The binder covers a patch of an HNH endonuclease where helices and neighboring loops present a mix of nonpolar, polar and charged side chains. It is a 74-residue minibinder that meets this surface with its second and third helices. Every verdict on binding here comes from a prediction, as does every structure; nothing is measured.

Target sequence: MARRHSKQDPYGDSHGEEEAPAPPPSCWLCGRATGKTIIWHHPVPKSRGGRDVVPMHAICQQTLTLNFTNSELQRHGMDVESLLANPNVRKFVDWVANKDPDFTATLARKKR

Starting binder, the first lead: SPFDGVETVADLERLLRRYRHNPFYANMLRILIRRKRRVLAGLGAEDGLSEAEVMSNIRFAMALMREFPRDLNQ

Predicted starting complex, target first:
Amino acid sequence: MARRHSKQDPYGDSHGEEEAPAPPPSCWLCGRATGKTIIWHHPVPKSRGGRDVVPMHAICQQTLTLNFTNSELQRHGMDVESLLANPNVRKFVDWVANKDPDFTATLARKKR
Amino acid sequence: SPFDGVETVADLERLLRRYRHNPFYANMLRILIRRKRRVLAGLGAEDGLSEAEVMSNIRFAMALMREFPRDLNQ
Repeated sequence: MARRHSKQDPYGDSHGEEEAPAPPPSCWLCGRATGKTIIWHHPVPKSRGGRDVVPMHAICQQTLTLNFTNSELQRHGMDVESLLANPNVRKFVDWVANKDPDFTATLARKKR
Repeated sequence: SPFDGVETVADLERLLRRYRHNPFYANMLRILIRRKRRVLAGLGAEDGLSEAEVMSNIRFAMALMREFPRDLNQ
């Protein structure tokens, strides 16, 4: 279960005289800034005693779930370098490096 | 599209046979097959997964596999 801790300002930058909310955090997995949607991922499942949360893109979290079992995440999920050692995760991270913060596969899918 | 309407273990196994030589697709398909089988066997709670979540995993993976072919061939 993800928890969100975000400010109301989805833009991240100050454009005027008012103090903007803190910029959105960077995704824990891919390093890109997060956007309007931030997943507060528990690297160790909360039901298994996990207390830490990290910010992630939805697609990055989904990619982890597609490439690791819950048992693997429970054992190694706190170690982002171990996750990135997975060739599929590495390919995914390299693929999204230049995508918008709110990019999803559904948004990028071509209609026929 | 071979990724449309994929819901069952048989659908996923058909895709795995078709794409078994592509490690990016095959790895995800094997994980999805295992999860679908476990939920159908009533073991999903041990994995922290409901049947609805597994179907969400499948739909996301199909969208990803549909999008990745152009990029991954480089």

Binder L32 in helix 2 and A61 in helix 3 both rest against target L66. What happens with L32K and A61R together?

Result: Predicted affinity is much lower, and the variant cannot be placed reliably on the target. Charged side chains probably suit this leucine poorly, though either substitution could be responsible.

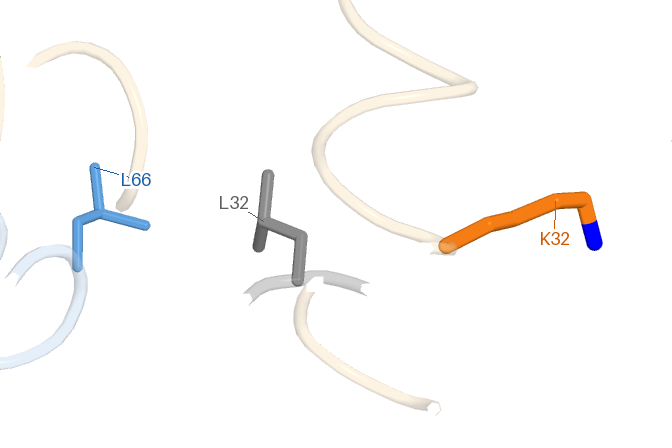
L32K overlaid on the earlier pose near target L66, with the old side chain gray, the new one orange and the target blue. Here and below, any dashes link polar atoms that lie close in one sampled model; the text counts only contacts that most of the models share.

Binder M62, in helix 3, has no consistent contact with the target. What does M62R do?

Result: It is predicted to improve binding greatly, and this variant becomes the current lead. The arginine finds no steady partner either, but the binder shifts, bringing its F24 against target F92 and its R35 against target L66. Direct contacts at position 62 do not explain the gain.

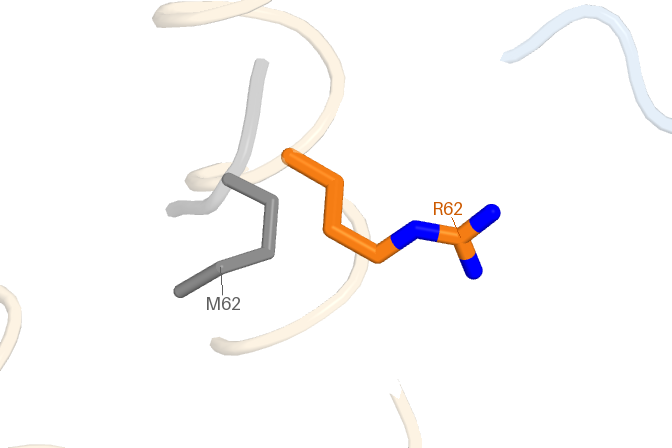
M62R, with no target residue close enough to show.

In helix 2, binder R35 hydrogen-bonds to the backbone of target T65 and L66; in helix 3, binder L72 lies against target K91 and W95. How do R35K and L72Q fare?

Result: The pair is predicted to be very damaging. The lysine touches target T65 without those hydrogen bonds, and the glutamine disengages. Losing arginine's multiple donors, leucine's nonpolar bulk, or both may be the cause.

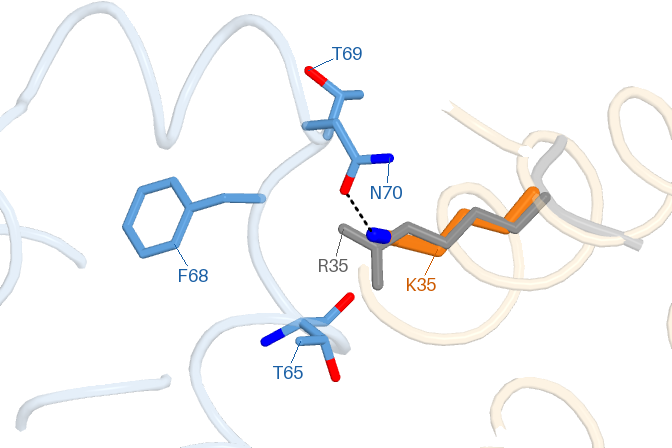
R35K near target T65, F68, T69 and N70, with the old binder overlaid on the new pose.

Binder P23 in helix 2 grazes target K91, and binder loop residue D47 brushes target R48, T69 and N70. What about P23Q with D47R?

Result: The pair is predicted to be tolerated, with no real gain, so the current lead stays. The glutamine skims target N88 and K91, and the arginine holds no contact. Perhaps such light contacts leave little to lose.

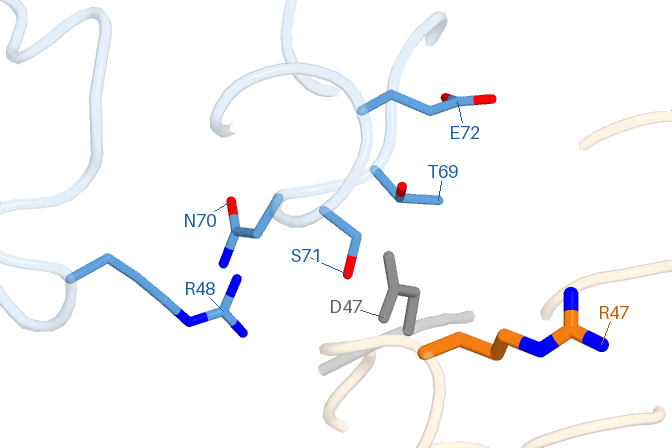
D47R beside target R48, T69, N70, S71 and E72.

Binder L43 sits in a loop without a steady target partner. Does L43G make a difference?

Result: It is computed to be highly unfavorable. Glycine has no partner either, but the pose moves and binder F24 leaves target K91 and F92. A more flexible loop may position the helices less well.

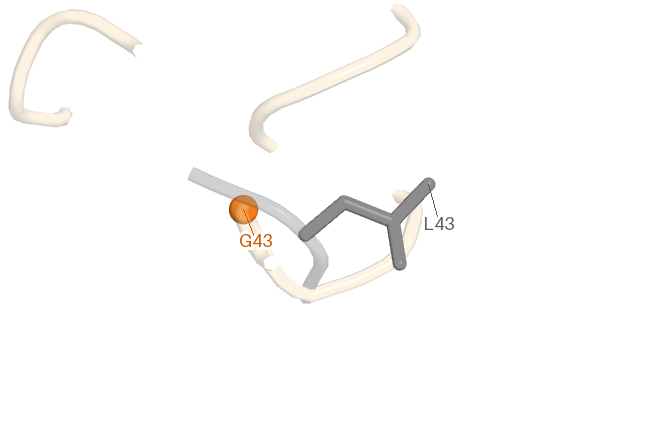
L43G, with the old binder overlaid on the new pose and no target residue nearby.

Binder loop residue E46 has no lasting target contact, while binder L72 leans on target K91 and W95. What follows from E46H plus L72A?

Result: Predicted affinity falls steeply. The binder shifts, and neither new residue engages the target. Alanine is probably too short to stand in for leucine, although the histidine may contribute.

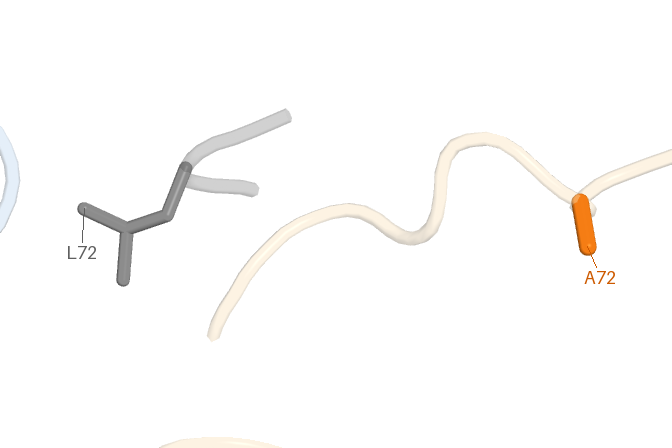
L72A, with the old binder superimposed on the new pose and no target residue in range.

The backbone of binder loop residue G48 hydrogen-bonds to target N70. Binder N57, in helix 3, bonds to target T65 and touches L66. Where do G48Y and N57H take us?

Result: They are predicted to impair binding. Both hydrogen bonds disappear, though the histidine still touches target L66. Tyrosine may restrict a loop shape that glycine allows, or histidine may fit the T65 site poorly.

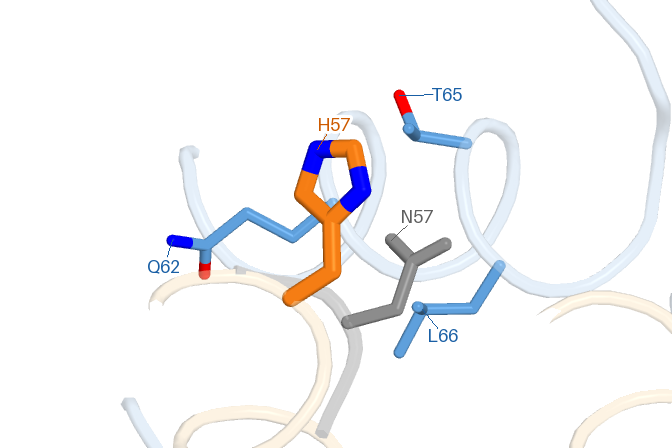
N57H with target Q62, T65 and L66.

Take binder L72 again, against target K91 and W95. What does L72Q do alone?

Result: It is predicted to be very harmful. Glutamine only grazes target K91, and the pose shifts, so the earlier pairing with R35K is not needed for a large loss. As the alanine variant also suggests, this site seems to favor a sizeable nonpolar group beside the tryptophan ring.

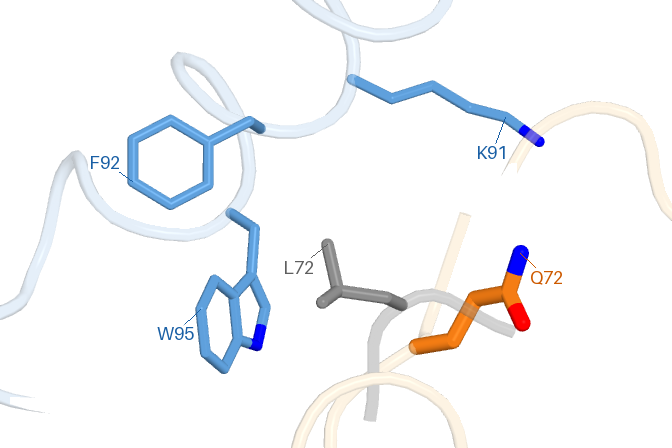
L72Q with target K91, F92 and W95.

In helix 3, binder R66 hydrogen-bonds to the backbone of target T106, and binder F68 nestles against target W95, F103 and A105. What should we expect of R66E with F68L?

Result: Predicted affinity is far lower. Glutamate cannot donate that hydrogen bond, and leucine reaches only target W95 in a shifted pose. Either loss could account for the drop.

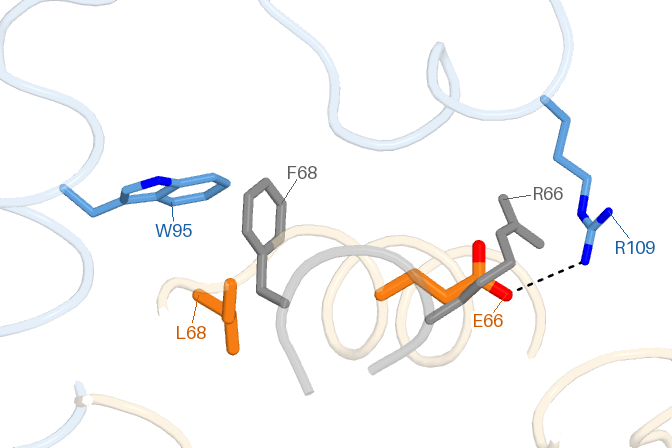
F68L and R66E near target W95 and R109, with the old binder overlaid on the new pose.

In the current lead, neither A61 nor P69 of helix 3 steadily touches the target. How do A61F and P69L change things?

Result: The pair is predicted to be advantageous and joins M62R in the current lead. The phenylalanine reaches target L66, while the leucine makes no steady contact. The binder resettles, and its P23 and F24 gain backbone hydrogen bonds to target N88. Better coverage of L66 may help, as may removing a proline from a helix.

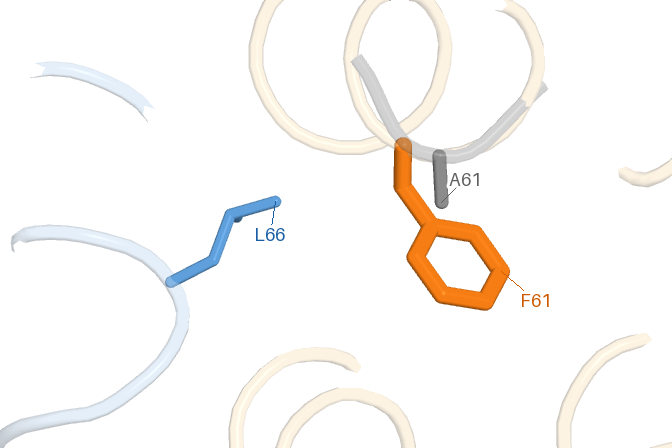
A61F beside target L66.

Binder N73, in the terminal loop, has no regular target partner. What comes of N73Q?

Result: Predicted affinity is essentially unchanged, and the substitution is not kept. Glutamine also stays free, as seems reasonable for a similar side chain outside the interface, although binder N27 loses a hydrogen bond to target N67.

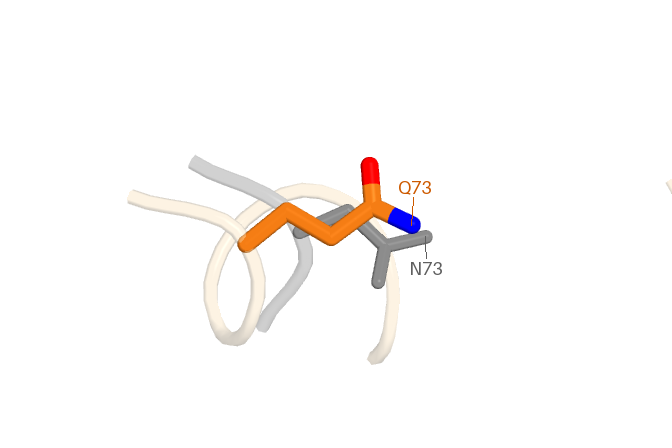
N73Q, with no target residue near enough to draw.

Binder R62 now lies against target L107. What if R62M restores the original residue?

Result: The reversal is predicted to impair binding severely. Methionine loses that contact, and the backbone hydrogen bonds to target N88 vanish. Arginine is thus favored in two backgrounds, possibly through an effect on the overall pose.

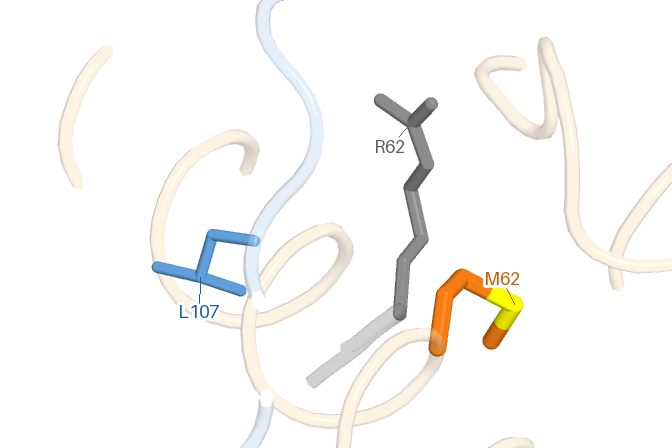
R62M beside target L107.

In helix 3, binder F60 covers target I59, Q62 and L66, and binder A63 fits against target A105, T106 and L107. How does the interface take F60K with A63K?

Result: The combination is computed to be strongly unfavorable, and no dependable bound arrangement emerges. Burying long, charged lysines on these largely nonpolar surfaces is probably costly, though their effects cannot be separated.

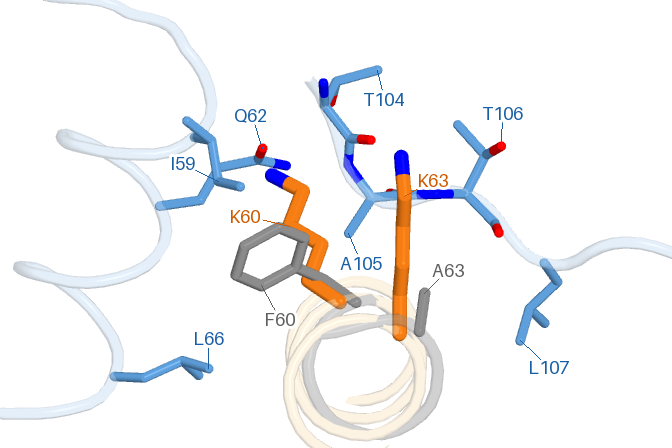
F60K and A63K overlaid on the earlier pose, with target I59, Q62, L66 and T104 through L107.

Binder loop residue L49 lacks a steady contact, while binder F68 touches target K91 and W95. What do L49E and F68Y bring?

Result: Predicted affinity is higher, and both enter the current lead. The glutamate hydrogen-bonds to target N70, and the tyrosine keeps a ring against target W95. Adding a polar contact while preserving aromatic packing is a plausible reason, but neither substitution is tested alone.

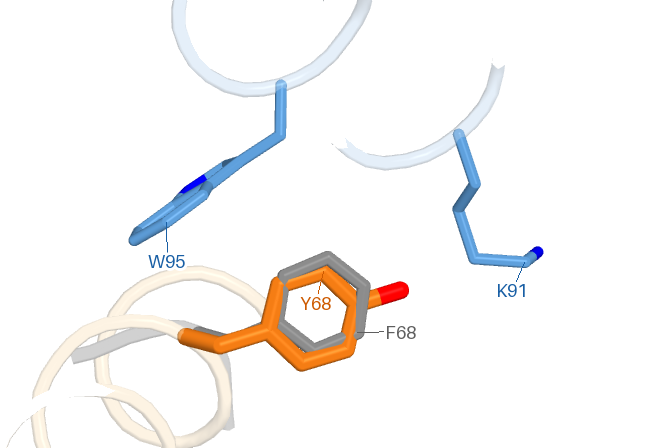
F68Y with target K91 and W95.

Binder L32 still sits against target L66. What is the effect of L32S?

Result: It is predicted to be highly damaging. Serine scarcely reaches target L66. Together with the earlier lysine variant, this suggests that position 32 needs nonpolar bulk.

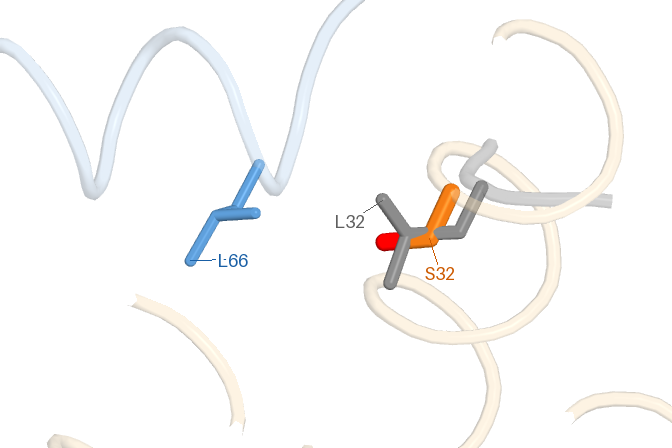
L32S beside target L66.

Binder E46 now touches target T69 and N70 and hydrogen-bonds to the N70 backbone. How does E46L fare?

Result: Predicted affinity drops sharply. Leucine makes no stable contact, and binder E49 also loses its bond to target N70. The glutamate probably anchors this loop through a hydrogen bond that leucine's side chain cannot make.

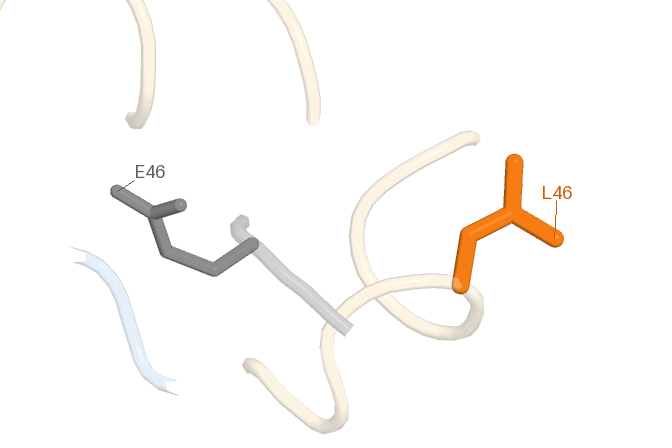
E46L, with the old binder overlaid on the new pose and no target residue close by.

The best design overall carries L49E, A61F, M62R, F68Y and P69L. Its interface is modelled with confidence, and its predicted binding is far better than that of the start.

Final binder: SPFDGVETVADLERLLRRYRHNPFYANMLRILIRRKRRVLAGLGAEDGESEAEVMSNIRFFRALMREYLRDLNQ

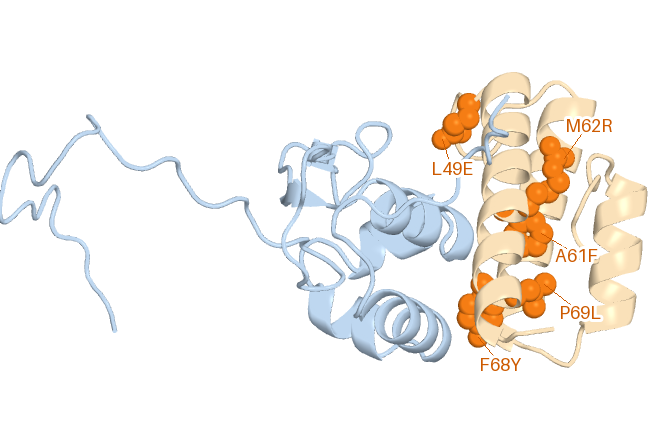
The final complex, with the target pale blue, the binder pale orange and side chains that differ from the start as orange spheres.

So what does this target want? The predictions favor nonpolar side chains around target L66, supplied by binder M28, I31, L32, F60 and F61. Near target W95, they favor an aromatic ring at binder position 68, alongside L64, E67 and D71. Leucine is also preferred at binder position 72, although it is not among the final contacts.

Polar contacts frame this packing. Binder P23 and F24 make backbone hydrogen bonds with target N88, binder R35 bonds to the backbone of target T65 and F68, and the binder's acidic E46, D47 and E49 gather at target N70. The predictions also favor keeping binder R62 and L43, whose influence seems largely indirect. They argue against charged or small polar groups in place of the nonpolar ones around target L66, against alanine or glutamine at binder position 72, and against trading the glutamate at binder position 46 for leucine.